Interviewer: The target is a CdiI immunity protein domain-containing protein from Luteibacter: MNEQLVRALIDVCVFLEYSGDDVIEPDAAVKAFEDLAATLQSAEPSVQRELRSEISRQASSFGPGTSSFVEHLADHIGLHGAE

The starting antibody Fv is: VH: EVQLVQSGPELKKPGASVKVSCKASGYTSTKRALNWVRQAPGQGLEWMGWIDLETGEPTYADDFKGRFVFSLDTSVSTAYLQISSLKAEDTAVYYCERFLFTSNWGQGTLVTVSS VL: DIQVTQSPSSLSASVGDRVTITCITSTDILFGLNWYQQKPGKVPKLLISGASRLQPGVPSRFSGSGSGTDFTLTISSLQPEDVATYYCLQEYGDTQTFGQGTKVEIK

Structure prediction before any mutation:
């Protein structure tokens, strides 16, 4: 799994979750996240498991508070992987 | 767009207490971490810890467990740093800082502790 | 606790020189390292986030590199306005640690 591609994905998800209403309209942020999640959920299960693992590996590098969100990001997206 | 505005300078005697405020202006939807950072005169930056802006739960660096208390009043979008039993070595500029996509620093609050 | 060793503590260089500042961490932090510039009497300013991401408005002569435990801030051609103290900040997990700082001066 390419490290920089996954980092870019996480950065976008963090932006959607933590931007204020003056930066992103809330309905637009929800829509963007839902579309992103649906696309990722259509990937093969093995790809979803690899993505979950790489998200978890990177989570701590996002610092206090944000790391907690990133640790649970795969669950928020609904990625395959608990099997 | 988000600005962090801190309370003004303080002159205190040893043994007193001080409460520094840090208010977000413009927009208040900052969601997780507000850091506190100390800089004694002529010295480097020291991370003191952070407070979770959603839960109000503080985390302190080891050297700042004790006399240093972080708190939050969400009704006025203001975070506080309280220092009790002030000592001369507490003389420093105290910054609040929020990092999400960019780093936003308060202007700093000089606390001077002298006899 | 993650220890951060920043070097050098100070340096003096001529305008146009290449300047290199390093931070070494006691454990692998992947990319959890930021670089700050602080000019006298000013608040710190973020230059580089996540080891290598240049912040908007920061001159392209600044660059960050490294991952894991060894990190470098480079100024490719030192300018008079770059006289400042530079700090790395480790932010891995639920803790942060500043490096000791590097004071950069013009000869």
């Amino acid at each position: 799994m390419n490290e920089q591609l996954v980092r870019a994905l996480i950065d976008v998800c963090v932006f959607l979750e933590y931007s204020g209403d003056d930066v992103i309209e809330p309905d637009a942020a929800v829509k963007a996240f839902e579309d992103l999640a649906a696309t990722l959920q259509s990937a093969e299960p093995s790809v979803q498991r690899e993505l979950r693992s790489e998200i978890s590996r990177q989570a701590s590098s996002f610092g206090p508070g944000t790391s907690s969100f990133v640790e649970h990001l795969a669950d928020h997206i609904g990625l395959h992987g608990a099997e | 767009e988000v600005q962090l505005v801190q309370s003004g300078p303080e002159l205190k005697k040893p043994g007193a207490s001080v409460k520094v405020s840090c208010k977000a202006s413009g927009y208040t939807s900052t969601k997780r971490a507000l850091n506190w950072v100390r800089q004694a005169p002529g010295q480097g930056l020291e991370w003191m810890g952070w407070i979770d802006l959603e839960t109000g739960e503080p985390t302190y660096a080891d050297d700042f467990k004790g006399r240093f208390v972080f708190s939050l009043d969400t009704s006025v979008s203001t975070a506080y740093l309280q220092i009790s039993s002030l000592k001369a070595e507490d003389t420093a500029v105290y910054y609040c800082e929020r990092f999400l996509f960019t780093s936003n620093w308060g202007q700093g609050t000089l606390v001077t502790v002298s006899s | 606790d993650i220890q951060v060793t920043q070097s050098p503590s100070s340096l003096s260089a001529s305008v146009g020189d290449r300047v290199t500042i390093t931070c070494i961490t006691s454990t692998d932090i992947l990319f959890g390292l930021n670089w700050y510039q602080q000019k006298p009497g000013k608040v710190p300013k973020l230059l580089i986030s996540g080891a290598s991401r240049l912040q908007p408005g920061v001159p392209s002569r600044f660059s960050g590199s490294g991952s894991g435990t060894d990190f470098t801030l480079t100024i490719s051609s030192l300018q008079p306005e770059d006289v400042a103290t530079y700090y790395c900040l480790q932010e891995y997990g639920d803790t942060q640690t500043f490096g000791q700082g590097t004071k950069v001066e013009i000869k």

Designer: All structures and effects on binding here are computed, not measured.

Interviewer: Numbering each chain sequentially, the first trial puts phenylalanine in place of VH Arg32 and glycine in place of VL Leu30. The originals rest against target Tyr18 and Arg57, respectively. What happens?

Designer: It ranks far below the starting design, our reference, and has no reliable pose. Glycine presumably gives up the packing against target Arg57, though either replacement could be responsible.

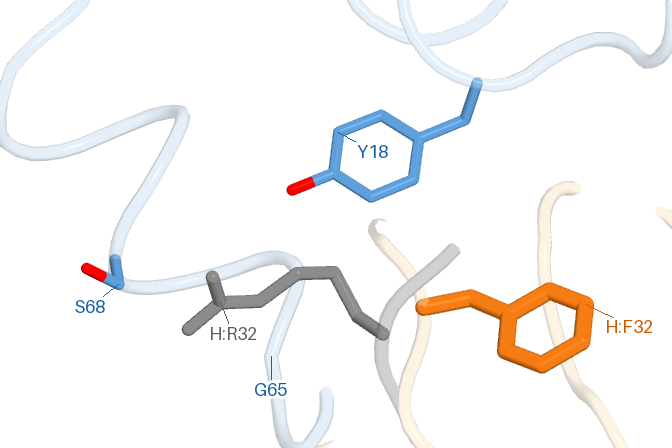
Phenylalanine (orange) in place of VH Arg32 (gray), with target Tyr18 and Gly65 (blue). Each close-up shows one of several predicted models, with close polar atoms joined by dashes; only those that persist from model to model count as bonds in the text.

Interviewer: What about lysine in place of VH Arg32, tyrosine in place of VH Phe101, which covers target Val14 and Phe15, and aspartate in place of VL Gly32, which grazes target Ser61?

Designer: A large predicted loss. The aspartate pairs with target Arg7 and hydrogen-bonds to Ser61, but the pose shifts. Neither new VH residue holds a contact, and VH Tyr27 and Trp50 lose their packing, which probably outweighs the new VL bonds.

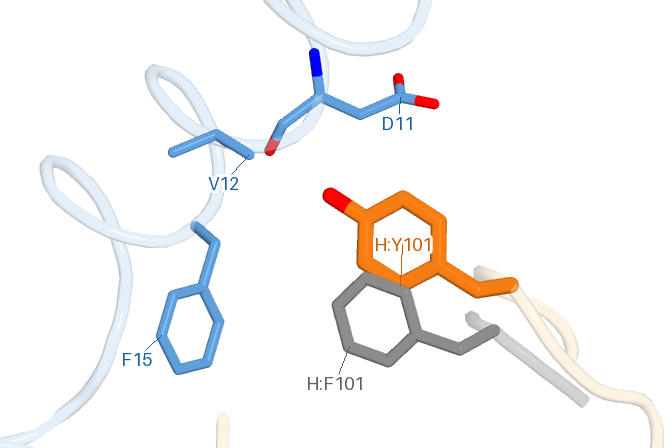
Tyrosine in place of VH Phe101, old binder overlaid on the new pose, with target Asp11 and Phe15.

Interviewer: In VL, take leucine in place of Ile29, histidine in place of Arg53 and tyrosine in place of Gly93. The Ile29 and Gly93 backbones hydrogen-bond to target Ser61 and Ser60, while Arg53 pairs with target Asp11 near the like-charged Arg7.

Designer: That is predicted to bind much worse. The placement is uncertain, but histidine, being mostly neutral, would probably forfeit the salt bridge.

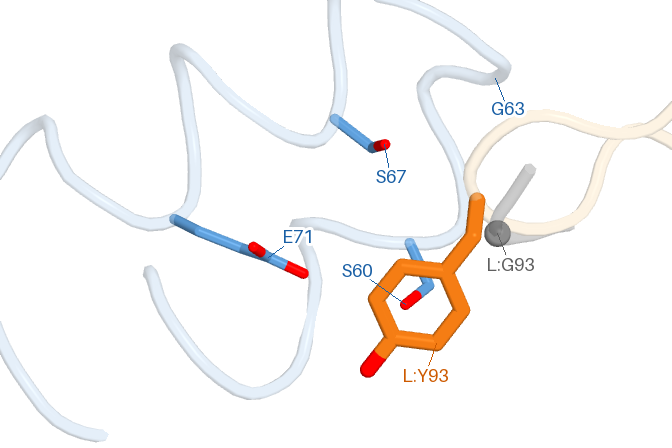
Tyrosine in place of VL Gly93, overlaid on the reference pose, with target Ser60 and Gly63.

Interviewer: And phenylalanine in place of VH Tyr27, which lies against target Asp22, with aspartate in place of VL Leu30 and serine in place of VL Gly93?

Designer: It ranks far lower. Aspartate might seem a natural partner for target Arg57, but no dependable pose emerges to support that pairing.

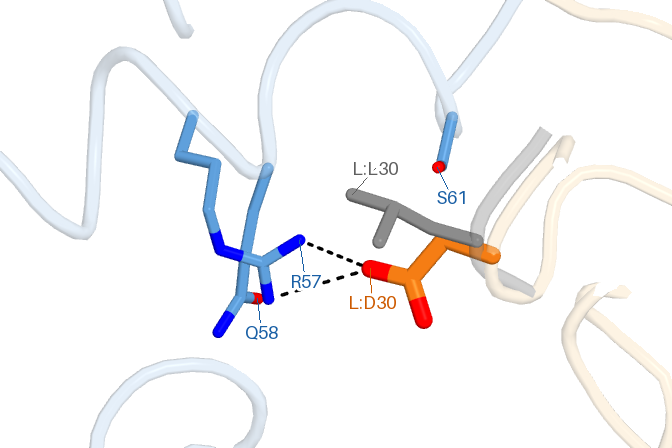
Aspartate in place of VL Leu30, with target Arg57 and Gln58.

Interviewer: Suppose VL has threonine in place of Leu30, alanine in place of Gly93 and threonine in place of Asp94, which brushes target Pro64.

Designer: It is expected to be a much weaker binder, with its contacts unresolved. Glycine allows unusual backbone angles, so even alanine might strain CDR-L3.

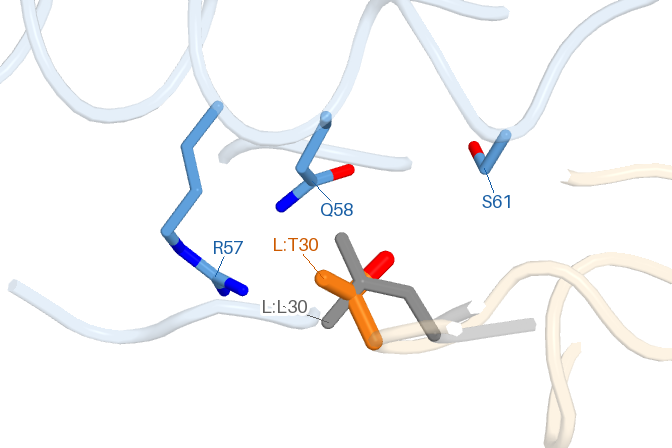
Threonine in place of VL Leu30, with target Arg57 and Gln58.

Interviewer: VL Tyr92 and Gly93 both meet target Ser60. How do serine in place of Tyr92 and isoleucine in place of Gly93 fare?

Designer: The predicted loss is large, and the model cannot place the binder securely. Branched isoleucine may distort the loop, but its effect is not separated from serine's.

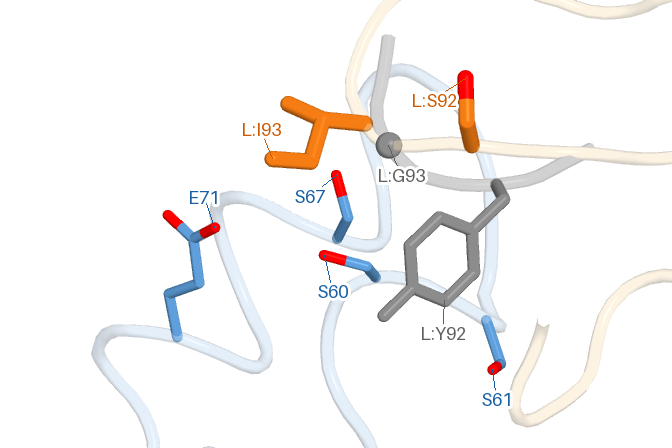
Serine and isoleucine in place of VL Tyr92 and Gly93, overlaid on the reference pose, with target Ser60.

Interviewer: What if serine in place of VL Tyr92 comes with lysine in place of VH Arg32 and serine in place of VH Phe101?

Designer: This ranks far lower too, without a trustworthy pose. A small polar residue at VH 101 probably cannot cover target Val14 and Phe15 as phenylalanine does.

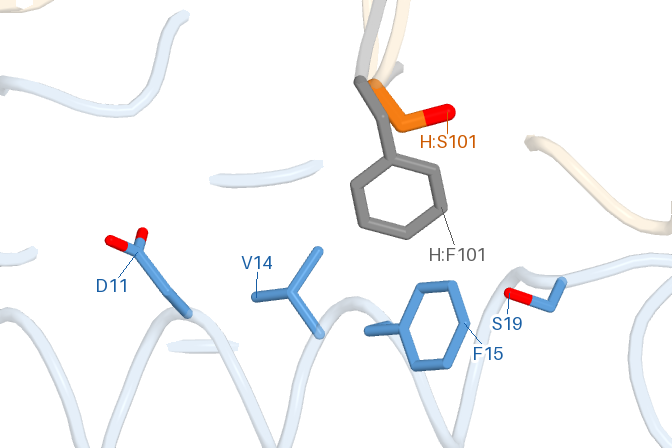
Serine in place of VH Phe101, overlaid on the reference pose, with target Val14 and Phe15.

Interviewer: Next is tyrosine in place of VH Ala33, which touches target Pro64, plus leucine in place of VL Ile29 and tyrosine in place of VL Gly93.

Designer: Predicted binding is much worse. Two large rings at formerly small positions could crowd the interface, although no reliable structure shows this.

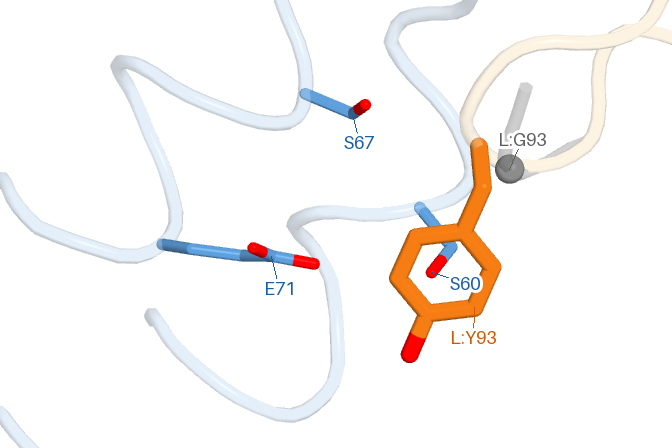
Tyrosine in place of VL Gly93, overlaid on the reference pose, with target Ser60 and Ser67.

Interviewer: How about isoleucine in place of VH Arg32, glutamine in place of VL Leu30 and valine in place of VL Asp94, facing target Tyr18, Arg57 and Pro64?

Designer: Another large predicted loss. The pose is too uncertain for contacts to explain it.

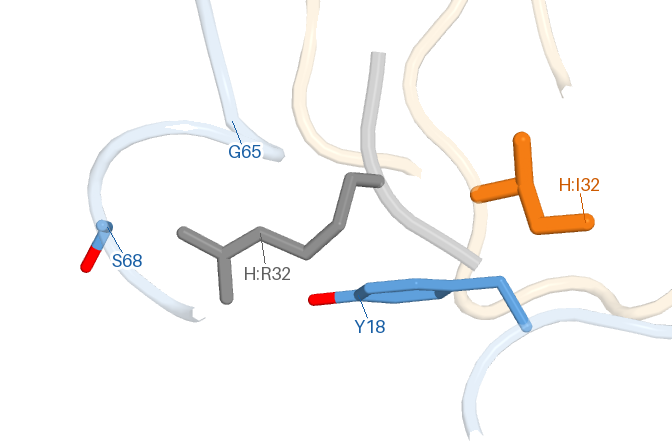
Isoleucine in place of VH Arg32, overlaid on the reference pose, with target Tyr18.

Interviewer: Now valine in place of VH Phe99, which has no stable target contact, tyrosine in place of VL Leu30, and glutamine in place of VL Glu91, which sits against target Gly63.

Designer: This ranks higher and becomes the reference. The tyrosine hydrogen-bonds to target Glu3 and Glu54 and lies against Glu3, Arg57 and Gln58. The glutamine keeps the target Gly63 contact and bonds to the Ser61 backbone, while valine makes no steady contact. A ring tipped with a hydroxyl seems to suit these long polar side chains, and an amide can donate a hydrogen bond where glutamate cannot. No single replacement can take the credit.

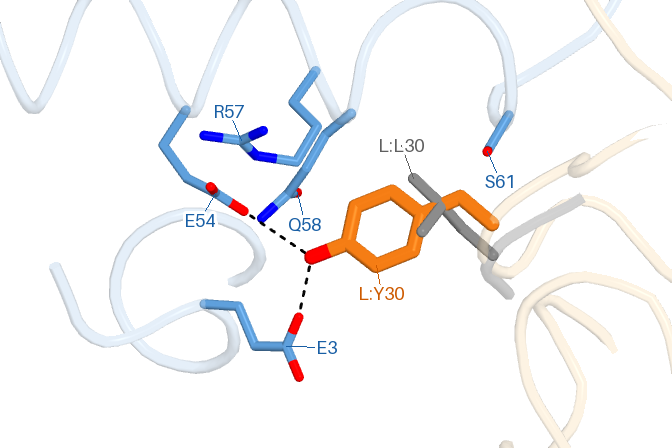
Tyrosine in place of VL Leu30, with target Glu3, Glu54, Arg57 and Gln58.

Interviewer: Then VL takes leucine in place of Tyr30, phenylalanine in place of Gly32, and valine in place of Phe31, whose ring nestles among target Arg7, Gln58, Ser61 and Phe62.

Designer: That is expected to be a far weaker binder. No clear pose forms, plausibly because both well-packed rings are gone.

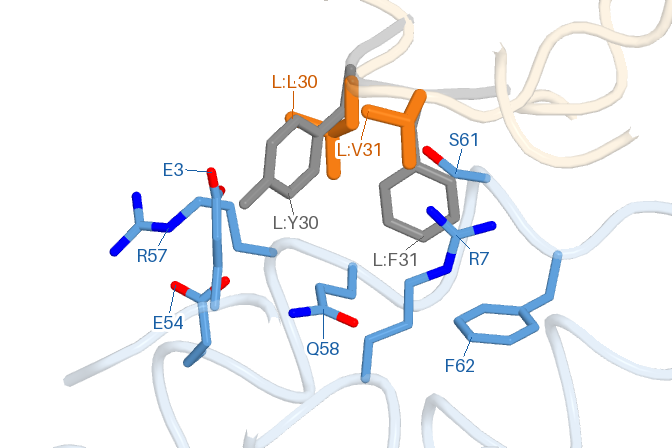
Leucine and valine in place of VL Tyr30 and Phe31, overlaid on the reference pose, with target Arg57 and Phe62.

Interviewer: Consider tyrosine in place of VH Phe101, now touching target Val14, Phe15 and Tyr18, with alanine in place of VL Tyr92 and tyrosine in place of VL Gly93.

Designer: It ranks far lower. VH Tyr101 bonds to the backbone of target Asp11 and keeps Val14 and Phe15, but leaves Tyr18. VL Ala92 meets target Ser61, and VL Tyr93 makes backbone bonds with target Ser60 and Phe62. These contacts do not readily explain the loss.

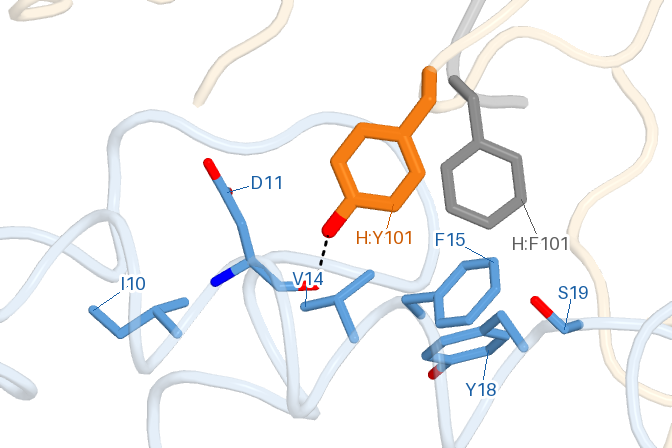
Tyrosine in place of VH Phe101, with target Asp11, Val14, Phe15 and Tyr18.

Interviewer: What of histidine in place of VH Arg32, currently bonded to the backbone of target Tyr18, and leucine in place of VL Gly50, whose backbone bonds to target Arg7?

Designer: A predicted gain, so both carry forward. Histidine only grazes target Tyr18, while leucine reaches target Phe62. VL Phe31 adds a backbone bond to target Ser61, and VL Arg53 is no longer close to target Arg7. Added hydrophobic packing and less charge repulsion may both help.

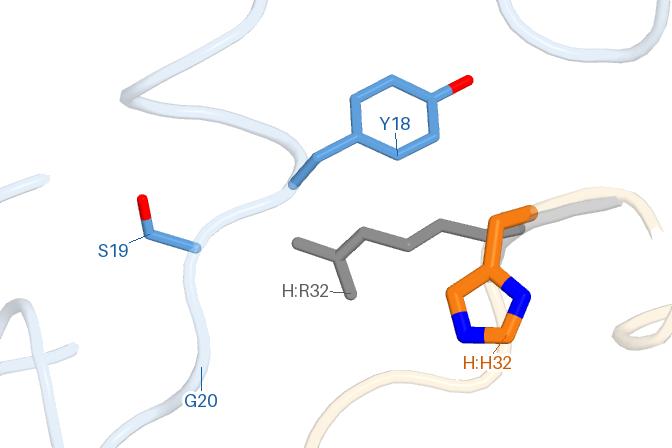
Histidine in place of VH Arg32, with target Tyr18, Ser19 and Gly20.

Interviewer: Take glutamate in place of VH Leu100, which leans on target Tyr18, with lysine in place of VL Phe31 and phenylalanine in place of VL Leu50, both touching target Phe62.

Designer: It is predicted to bind far worse. Lysine forms a salt bridge with target Glu3, and the new phenylalanine meets target Arg7, Gln58 and Ser61, but glutamate finds no steady partner. The added charge pair probably cannot repay the lost hydrophobic packing, and VL Arg53 is near target Arg7 again.

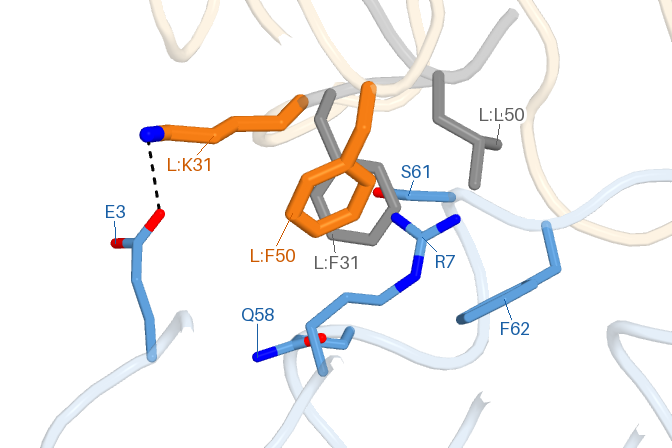
Lysine and phenylalanine in place of VL Phe31 and Leu50, with target Glu3, Arg7 and Phe62.

Interviewer: And isoleucine in place of VH Leu100 and leucine in place of VH Phe101, both beside target Tyr18, with serine in place of VL Tyr92, beside target Ser60?

Designer: This is expected to be a stronger binder and becomes the reference. Isoleucine spans target Tyr18 and Gly65, and leucine holds target Val14 and Tyr18, though not Phe15. Serine scarcely reaches target Ser60, and VH Ala33 leaves target Pro64. The aliphatic pair may simply fit better, and the VL Tyr92 ring appears dispensable here.

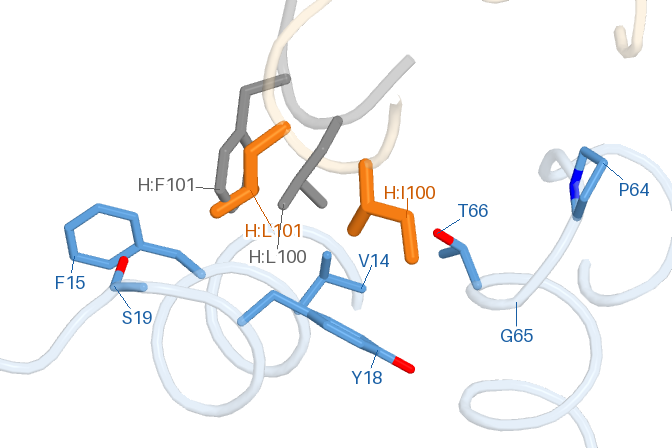
Isoleucine and leucine in place of VH Leu100 and Phe101, with target Val14, Tyr18 and Gly65.

Interviewer: In VL, what about leucine in place of Ile29, asparagine in place of Gly93 and lysine in place of Tyr30, now hydrogen-bonded to target Glu3, Glu54 and Arg57?

Designer: It ranks far lower, with no settled pose. Lysine could suit the glutamates, but it lacks the ring and may repel target Arg57.

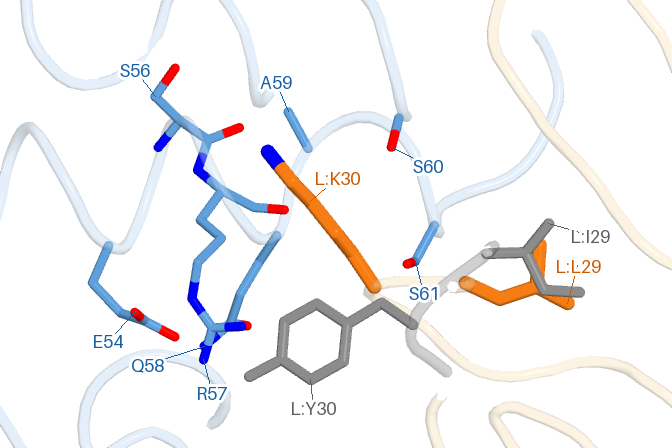
Leucine and lysine in place of VL Ile29 and Tyr30, overlaid on the reference pose, with target Glu54 and Arg57.

Interviewer: And tyrosine in place of VH Leu101, against target Val14 and Tyr18, with leucine in place of VL Ile29, backbone-bonded to target Ser61?

Designer: A large predicted loss, with the binder's position in doubt. The hydroxyl may be costly to bury, or leucine may reshape CDR-L1.

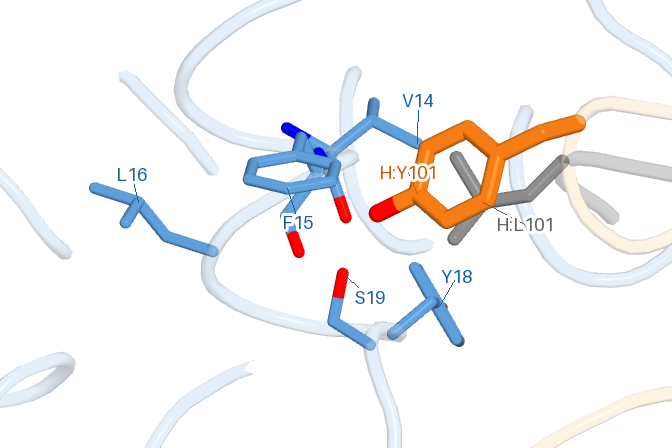
Tyrosine in place of VH Leu101, overlaid on the reference pose, with target Val14 and Tyr18.

Interviewer: Which design ranks highest overall?

Designer: The one carrying VH His32, Val99, Ile100 and Leu101 with VL Tyr30, Leu50, Gln91 and Ser92. It ranks far above the start: VH: EVQLVQSGPELKKPGASVKVSCKASGYTSTKHALNWVRQAPGQGLEWMGWIDLETGEPTYADDFKGRFVFSLDTSVSTAYLQISSLKAEDTAVYYCERVILTSNWGQGTLVTVSS VL: DIQVTQSPSSLSASVGDRVTITCITSTDIYFGLNWYQQKPGKVPKLLISLASRLQPGVPSRFSGSGSGTDFTLTISSLQPEDVATYYCLQQSGDTQTFGQGTKVEIK

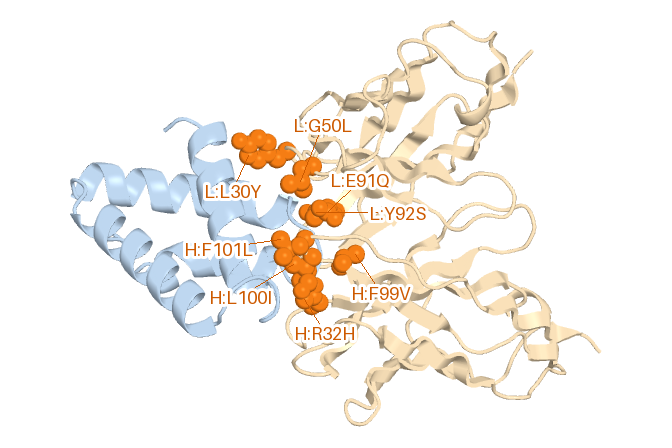
The final complex, with target pale blue, binder pale orange and side chains that differ from the start as orange spheres.

Interviewer: What does this target want from a binder?

Designer: In VL, the predictions favor tyrosine at 30 for target Glu3, Glu54 and Arg57, phenylalanine at 31 and leucine at 50 around target Phe62, an amide at 91 for the target Ser61 backbone, and arginine at 53 for target Asp11.

In VH, they favor aliphatic side chains at 100 and 101 over target Val14 and Tyr18. In the final model, VH His32 bonds to the backbone of that tyrosine, VH Lys31 pairs with target Glu17, VH Tyr27 meets target Gly20 and Asp22, and VH Trp50 covers target Pro64 and Gly65.

They disfavor replacing VL Gly93 or putting leucine at VL 29, the positions whose backbones hold target Ser60 and Ser61. They also disfavor removing the CDR-L1 rings, and putting glutamate at VH 100 or serine or tyrosine at VH 101. Since every trial combines replacements, these preferences are inferred from patterns across designs.